The target was arsenate reductase from Piscirickettsiaceae.

Target sequence: MKHAIIYHNPRCSKSRQTRTLLEENGFEIEEVRYLDTPPTVEMMDTLCDLLGVAPTEIVRTGEAEFKALGLSLKDNATNRQAWLEILHQHPKLIQRPIVRIGDKAVIGRPPENVLSLF

Starting nanobody, numbered sequentially along the chain: EVQLVESGGGLVQPGGSLRLSCAASGRTFSLGSMAWFRQAPGQEREFVAGIFLKYDFLLYADSVRGRFTNSRDNSKNTLYLQMNSLRAEDTAVYYCAALGKGSIFTIKIYLSFGYWGQGTLVTVSS

In silico complex, binder last:
Amino acid sequence: MKHAIIYHNPRCSKSRQTRTLLEENGFEIEEVRYLDTPPTVEMMDTLCDLLGVAPTEIVRTGEAEFKALGLSLKDNATNRQAWLEILHQHPKLIQRPIVRIGDKAVIGRPPENVLSLF
Amino acid sequence: EVQLVESGGGLVQPGGSLRLSCAASGRTFSLGSMAWFRQAPGQEREFVAGIFLKYDFLLYADSVRGRFTNSRDNSKNTLYLQMNSLRAEDTAVYYCAALGKGSIFTIKIYLSFGYWGQGTLVTVSS
């Protein structure tokens, strides 16, 4: 049985659709409820590397918390460690779902992105 | 236990520049955050710019983003505010503040700060 890790928000339709697609393709799913158990800075760093992106590329700038905190992607643009810490402390800002299979990862937006990991 | 002294205020024309300094002394190793607030007559102190010292993470009020820049010297004992493209509405007394430990939520709230300088006046003539 193939193993997949999904960083999941059950209230997010893309996250649910992505999880369903993994189930339909026979994956054993390890579900991480990242809003309840925020990924560590080290884990976020690894996920960004596997995704091939800087942490700022997975920040949900449309989230009300982003504006309320007064954040801007233009400020601190090269400060990788600070952004990883912000995502750990404010997990609502993390783009979801993130799916990891082995040493590969994608964001399930659209959910069919996970097919590239099969 | 921490003393903060601002300097660098003055009179400047619209479009001009000033650099404010905040020299920190005393038990500065206990500080986690520093910020600039400003107060115009009849107004409450408003957040201008802040810094989390661990990673030098910078925050700016929308009204000053792109025009003002926070920075520190290597000793971490002096905070600078470079103010460019000054406008009449930037006229205020500017205060340096410090917090032993802060969050991204509390650094913008002047009531969260325990250490304050006496202020330095910036006047932008219109």
């Amino acid at each position: 049985m193939k193993h997949a890790i999904i960083y999941h928000n059950p209230r997010c339709s893309k996250s649910r659709q992505t999880r369903t697609l993994l189930e339909e393709n026979g994956f054993e799913i390890e579900e991480v409820r990242y809003l309840d158990t925020p990924p560590t800075v080290e884990m976020m760093d690894t996920l960004c590397d596997l995704l091939g992106v800087a942490p700022t590329e997975i920040v949900r700038t449309g989230e009300a918390e982003f504006k309320a905190l007064g954040l801007s992607l233009k400020d601190n643009a090269t400060n990788r460690q600070a952004w990883l810490e912000i995502l750990h402390q404010h997990p609502k800002l993390i783009q979801r779902p993130i799916v990891r299979i082995g040493d590969k990862a994608v964001i399930g937006r659209p959910p069919e992105n996970v097919l590239s990991l099969f | 236990e921490v003393q903060l002294v601002e300097s660098g205020g003055g009179l400047v024309q619209p479009g001009g520049s000033l650099r404010l300094s905040c020299a920190a002394s005393g038990r500065t190793f206990s500080l986690g955050s520093m910020a600039w607030f400003r107060q115009a007559p009849g107004q409450e102190r408003e957040f201008v710019a802040g810094i989390f010292l661990k990673y030098d993470f910078l925050l700016y009020a929308d009204s000053v983003r792109g025009r003002f820049t926070n920075s520190r010297d290597n000793s971490k004992n002096t905070l600078y505010l470079q103010m460019n493209s000054l406008r009449a509405e930037d006229t205020a007394v500017y205060y340096c503040a410090a917090l032993g430990k802060g969050s991204i939520f509390t650094i913008k709230i002047y009531l969260s700060f325990g250490y304050w300088g006496q202020g330095t006046l910036v006047t932008v003539s219109s």

All structures and changes in binding described here came from computation, and none was checked by experiment.

## Variant 1: Asp56Pro

Asp56Pro, in the nanobody's CDR2, sharply reduced predicted binding. Asp56 had only grazed the target's Asn76 and Asn79, yet with proline the model found no reliable binding arrangement. Proline restricts backbone rotation and lacks an amide hydrogen, so it may have distorted the loop carrying the neighboring contact residues.

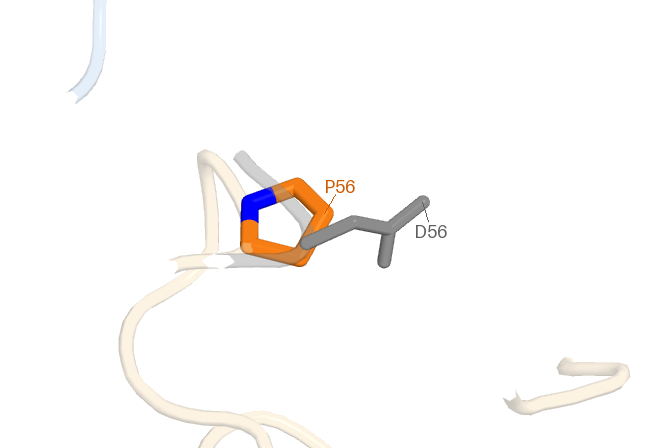
Asp56Pro, with no target residue near enough to draw; close-ups show the old side chain in gray, the new in orange and target residues in blue. Each close-up shows one of several predicted models, with close polar atoms joined by dashes; the discussion ignores those that don't recur across predictions.

## Variant 2: Phe57Tyr

Phe57Tyr made the nanobody far less likely to bind, by the model. Phe57, in CDR2, had nestled among the target's Leu71, Asn76, Ala82, Trp83 and Ile86, and the variant could not be placed with confidence. Tyrosine adds only a hydroxyl, which suggested that this largely nonpolar pocket had no spare room or no hydrogen-bond partner for it.

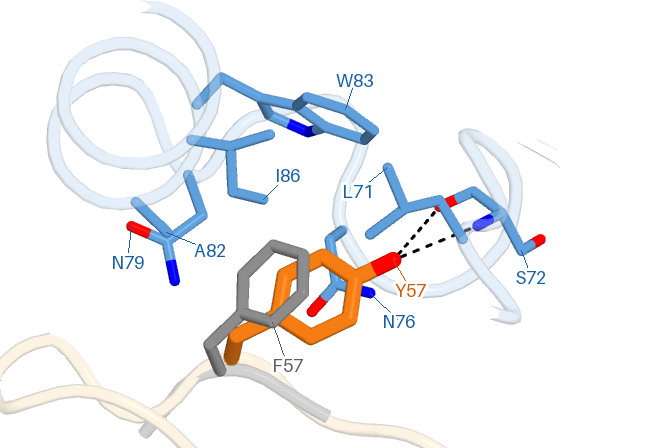
Phe57Tyr beside target Leu71, Asn76, Ala82, Trp83 and Ile86.

## Variant 3: Phe57Gln

With Phe57Gln, computed binding went down steeply. No dependable complex emerged to replace the ring's contacts with the target pocket. A flexible, polar glutamine probably covered the nonpolar surface poorly while being costly to strip of water.

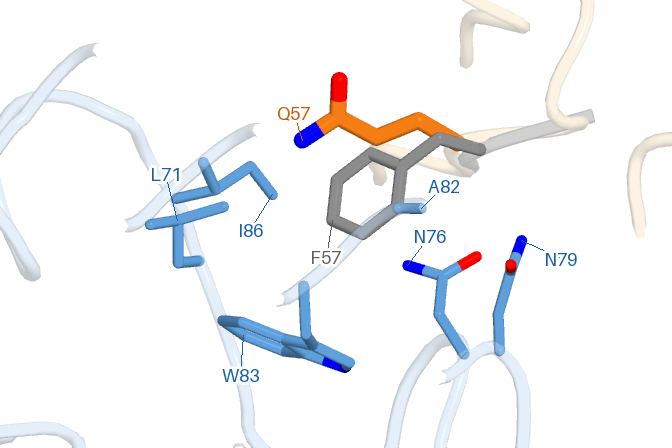
Phe57Gln, overlaid on the earlier design's pose, with target Leu71, Ala82, Trp83 and Ile86.

## Variant 4: Asp56Lys

Asp56Lys was expected to reduce affinity. Lysine brushed the target's Asn76 and Asn79 just as aspartate had, so direct contacts did not explain the loss. The longer, oppositely charged side chain may have suited the loop less well.

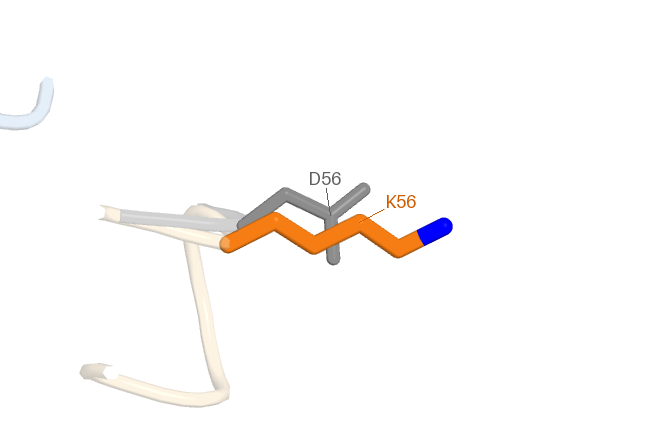
Asp56Lys, with no target residue close enough to be shown.

## Variant 5: Tyr55Arg

Predicted binding was greatly reduced by Tyr55Arg. In CDR2, Tyr55 had rested against the target's helical Gln81 and Ala82 and formed a backbone hydrogen bond to Asn79. With arginine, the binding mode became uncertain. A broad, rigid ring plausibly fitted the helix surface better than a flexible, charged chain.

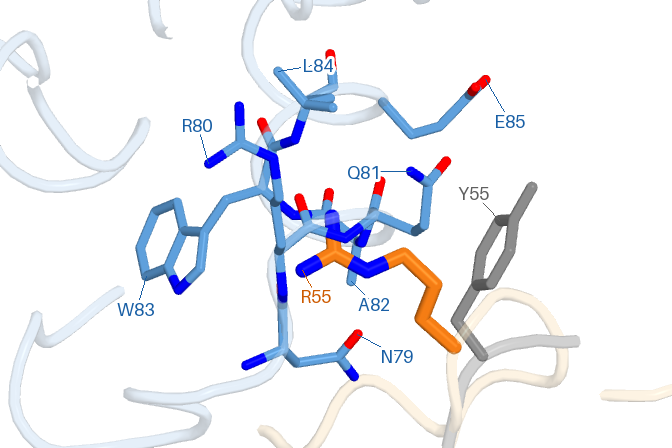
Tyr55Arg, overlaid on the earlier design's pose, near target Asn79, Gln81, Ala82 and Glu85.

## Variant 6: Phe57Asn

Phe57Asn was expected to reduce affinity severely. Again the model could not settle on a complex once the phenyl ring was gone. Asparagine is short as well as polar, and presumably left the space between the target's Leu71, Trp83 and Ile86 poorly filled.

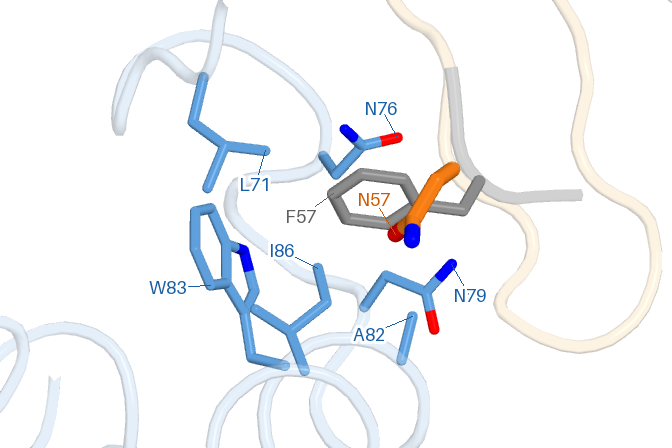
Phe57Asn, overlaid on the earlier design's pose, among target Leu71, Asn76, Trp83 and Ile86.

## Variant 7: Leu58Asp

Computed binding went down with Leu58Asp. This CDR2 position kept its backbone hydrogen bond to the target's Asn76, but contacts disappeared in CDR3: Ile104 left the target's Leu69 and Ile86, and Phe105 left Leu69. Replacing a nonpolar side chain with a charged one may have disturbed how the nanobody's loops sat together.

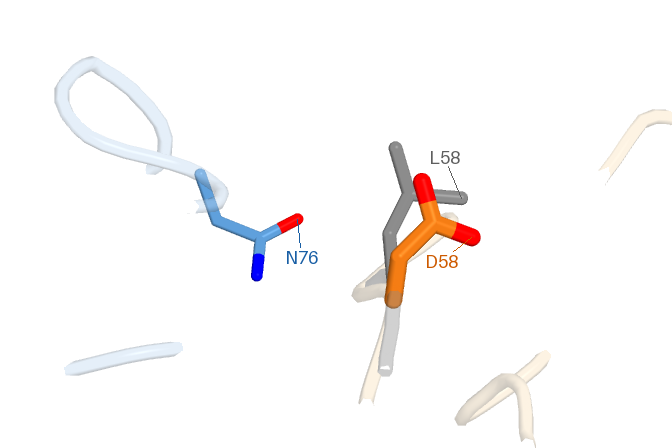
Leu58Asp next to target Asn76.

## Variant 8: Leu58Val

Leu58Val improved predicted binding and became the incumbent, the best design so far, on which the next mutations were made. The backbone hydrogen bond to the target's Asn76 persisted, and no new contact accounted for the gain. Valine stays nonpolar, unlike aspartate, and its branching near the backbone favors an extended conformation, which may have steadied this segment.

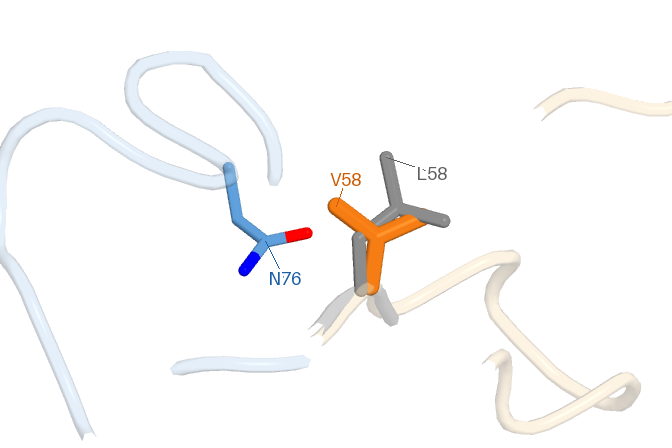
Leu58Val next to target Asn76.

## Variant 9: Phe52Trp + Lys108Arg

Phe52Trp + Lys108Arg was expected to enhance affinity, and both mutations joined Val58 in the new incumbent. In CDR2, Phe52 had made no lasting contact, whereas the larger tryptophan reached the target's Glu85 and Ile86. In CDR3, Lys108 had hydrogen-bonded to the backbone of the target's Leu69, and arginine lay against that residue instead. The added aromatic surface was a plausible source of the gain, but neither mutation was tried alone, so credit could not be assigned.

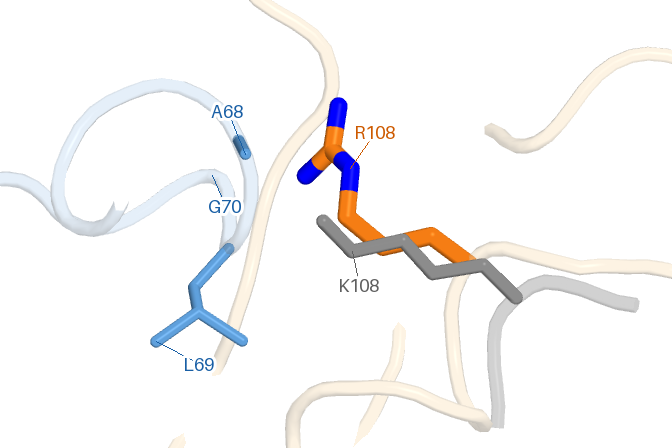
Lys108Arg beside target Ala68, Leu69 and Gly70.

## Variant 10: Tyr55Arg

Tyr55Arg, now made on the new incumbent, left the nanobody much less likely to bind, by the model. Tyr55 had held its backbone hydrogen bond to the target's Asn79 and lain along Gln81, Ala82 and Glu85, while arginine kept no stable contact. The nanobody shifted, separating its Trp52 from the target's Ile86 and its Ile104 from Leu69 and Leu71. Although Glu85 offered an opposite charge, the ring's fit appeared to matter more.

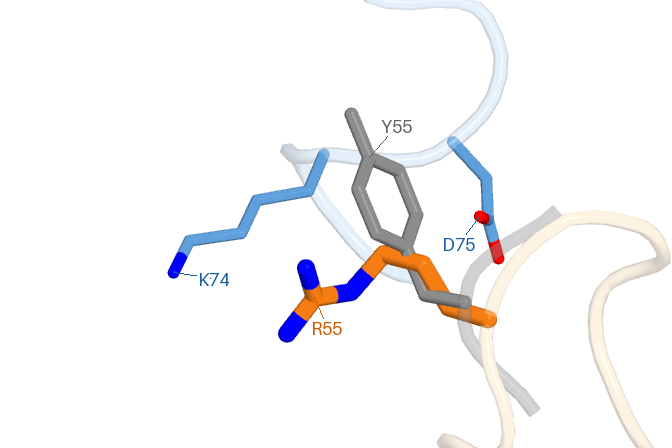
Tyr55Arg, with the old binder overlaid on the new pose, near target Lys74 and Asp75.

## Variant 11: Phe113Tyr

Computed binding went up with Phe113Tyr, which was carried forward into the incumbent. Neither residue at this CDR3 position touched the target consistently, and the nanobody's Ile104 actually lost contact with the target's Leu69 and Leu71. The contacts therefore did not explain the improvement, though the hydroxyl might have influenced the loop's own conformation.

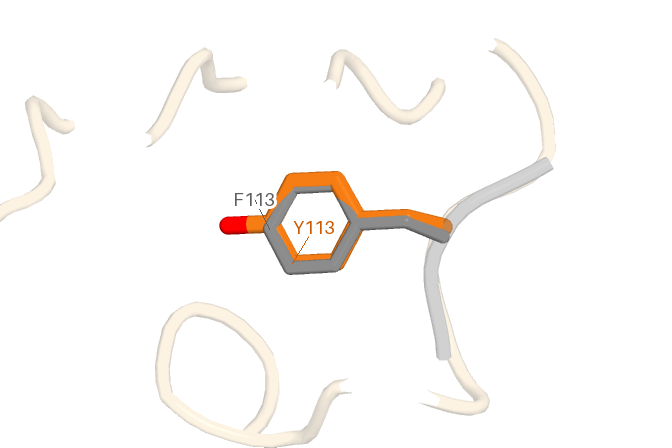
Phe113Tyr, with no target residue within drawing range.

## Variant 12: Phe105Glu

Phe105Glu reduced predicted binding by a wide margin. Phe105, in CDR3, had covered the target's Leu69, but glutamate merely skimmed Ala68, and the nanobody moved. Its Trp52 traded the target's Glu85 for Leu69, and Tyr55 lost its hydrogen bond to Asn79. In the framework, Tyr60 exchanged packing against the target's Asp75 for a backbone hydrogen bond, and Arg65 came near the similarly charged Lys74. A carboxylate is a poor partner for leucine, and losing this hydrophobic contact probably unseated the interface.

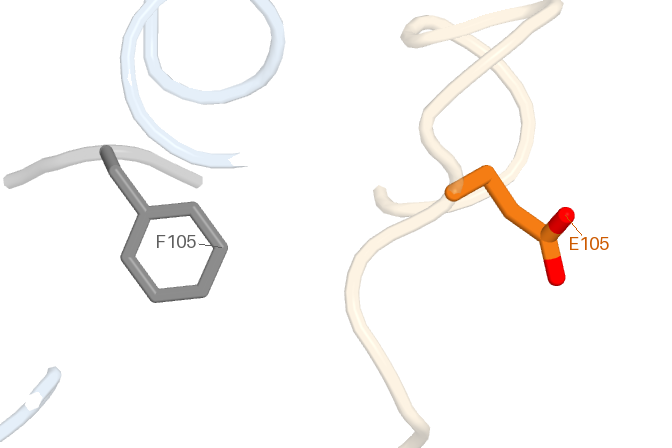
Phe105Glu, with the old binder overlaid on the new pose and no target residue near enough to draw.

## Variant 13: Asp56Pro + Leu59Tyr

Asp56Pro + Leu59Tyr was expected to reduce affinity drastically. Both CDR2 residues had sat at the fringe of the interface, Asp56 by the target's Asn76 and Asn79, and Leu59 by Leu69, Gly70 and Leu71. The variant yielded no trustworthy complex. Proline alone had done the same to the starting design, so the effect of Tyr59 remained unknown.

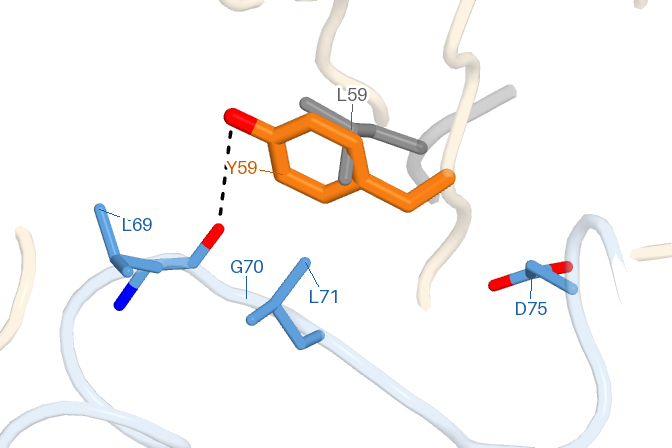
Leu59Tyr near target Leu69, Gly70, Leu71 and Asp75.

## Variant 14: Trp52His

With Trp52His, computed binding fell a long way. Tryptophan had leaned on the target's Glu85 and Ile86, whereas the smaller, more polar histidine made no sustained contact. The nanobody's Tyr55 also lost the target's Gln81 and Ala82, and Phe57 lost a contact with Asn79. Since phenylalanine had not held this helix either, tryptophan's size seemed necessary to reach it, and may have supported the rest of CDR2.

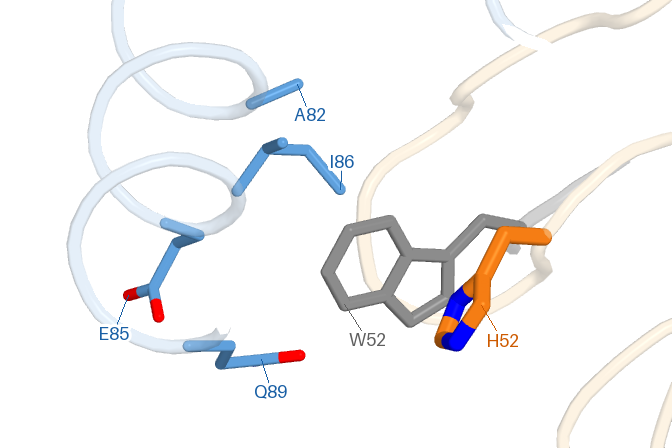
Trp52His facing target Ala82, Glu85, Ile86 and Gln89.

## Variant 15: Asp56Gly

Predicted binding was essentially unchanged by Asp56Gly, and the incumbent kept Asp56. Glycine remained in slight contact with the target's Asn76 and Asn79. The nanobody's Ile104 gained contacts with the target's Leu69, Leu71 and His90, without evident benefit. The aspartate side chain thus seemed dispensable, suggesting that proline and lysine had done harm through what they introduced.

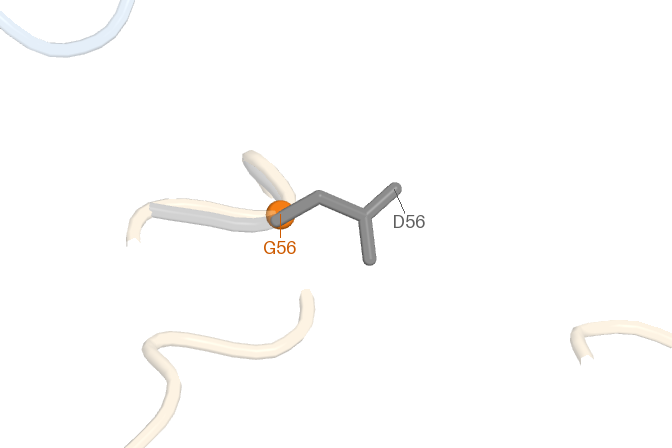
Asp56Gly, with no target residue close enough to appear.

## Variant 16: Leu59Gln

By the model, Leu59Gln made binding far less likely. Leucine had only lightly touched the target's Leu69, Gly70 and Leu71. Glutamine formed a hydrogen bond to the Leu69 backbone, and the nanobody's Ile104 reached the target's Leu71. However, Trp52 came away from the target's Glu85 and Ile86, and Phe57 from Asn79. The new hydrogen bond apparently could not make up for the packing lost elsewhere.

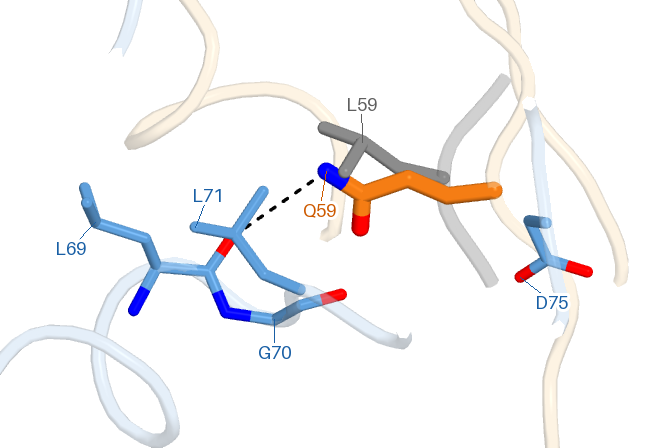
Leu59Gln beside target Leu69, Gly70, Leu71 and Asp75.

## Variant 17: Tyr55Gln

Tyr55Gln strongly reduced predicted binding. Tyrosine's hydrogen bond to the target's Asn79 and its close fit along the helix gave way to glancing contacts with Asn79, Ala82, Glu85 and Gln89. The nanobody's Trp52 lost the target's Glu85, Phe57 lost Asn79, and Arg65 moved from Ser72 to Lys74. Neutral glutamine fared poorly, as arginine had, which pointed to the missing ring as the shared cause.

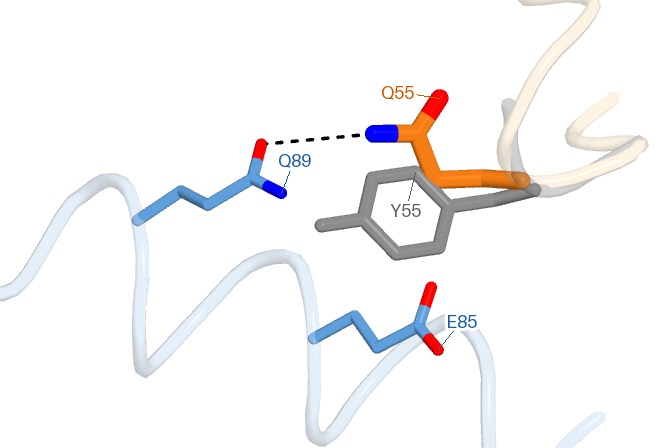
Tyr55Gln, with the old binder overlaid on the new pose, near target Glu85 and Gln89.

## Variant 18: Phe57Val + Arg108Phe

Computed binding went down sharply with Phe57Val + Arg108Phe. Of the target pocket that Phe57 had filled, valine retained only Ala82, and the nanobody's Trp52 lost the target's Ile86. Phe108 lay against the target's Leu69 and Gly70 much as Arg108 had. The contacts suggested that valine, although nonpolar, was too small, but the pairing left a contribution from Phe108 possible.

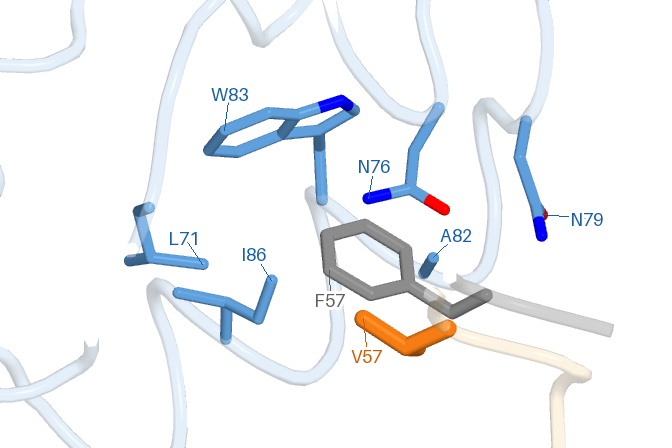
Phe57Val among target Leu71, Asn76, Ala82, Trp83 and Ile86.

## The final design

The best design was variant 11, carrying Phe52Trp + Leu58Val + Lys108Arg + Phe113Tyr. Its predicted binding was much improved over the start, and its interface was modelled with confidence.

Final sequence: EVQLVESGGGLVQPGGSLRLSCAASGRTFSLGSMAWFRQAPGQEREFVAGIWLKYDFVLYADSVRGRFTNSRDNSKNTLYLQMNSLRAEDTAVYYCAALGKGSIFTIRIYLSYGYWGQGTLVTVSS

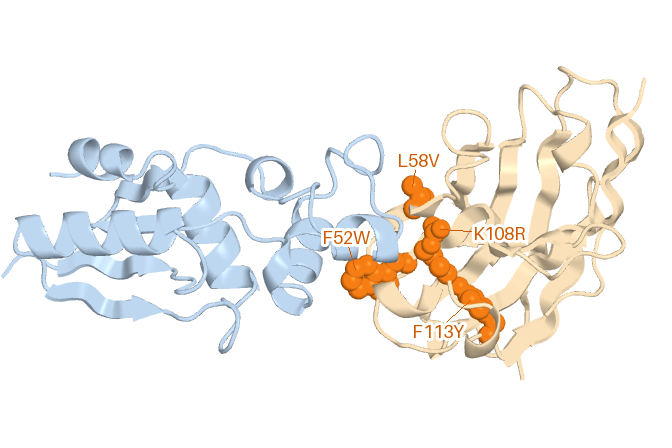
The whole final complex, with the target in pale blue, the binder in pale orange and side chains that differ from the start as orange spheres.

## What this target wants from a binder

The predictions favored an aromatic CDR2. Phenylalanine at nanobody position 57 filled the pocket lined by the target's Leu71, Ala82, Trp83 and Ile86, and even tyrosine was a poor substitute. Tyr55 and the large ring of Trp52 covered the adjoining target helix from Gln81 to Ile86. Position 58, bonded through its backbone to the target's Asn76, did best with a compact, nonpolar valine.

In CDR3, the predictions favored hydrophobic Phe105 against the target's Leu69. Arg108 lay alongside, though its separate contribution was unresolved, and Tyr113 helped without a steady target contact. Other nanobody residues contributed contacts but were never varied: Ile104 met the target's Ile86, Tyr60 rested on Asp75, and Arg65 formed a salt bridge with Asp75 and a hydrogen bond to the Gly70 backbone.

The predictions disfavored polar or charged replacements for the nanobody's rings at 52, 55, 57 and 105, along with proline or lysine at 56, aspartate at 58 and glutamine at 59. Preserving the aromatic packing appeared to count for more than adding a hydrogen bond or a complementary charge.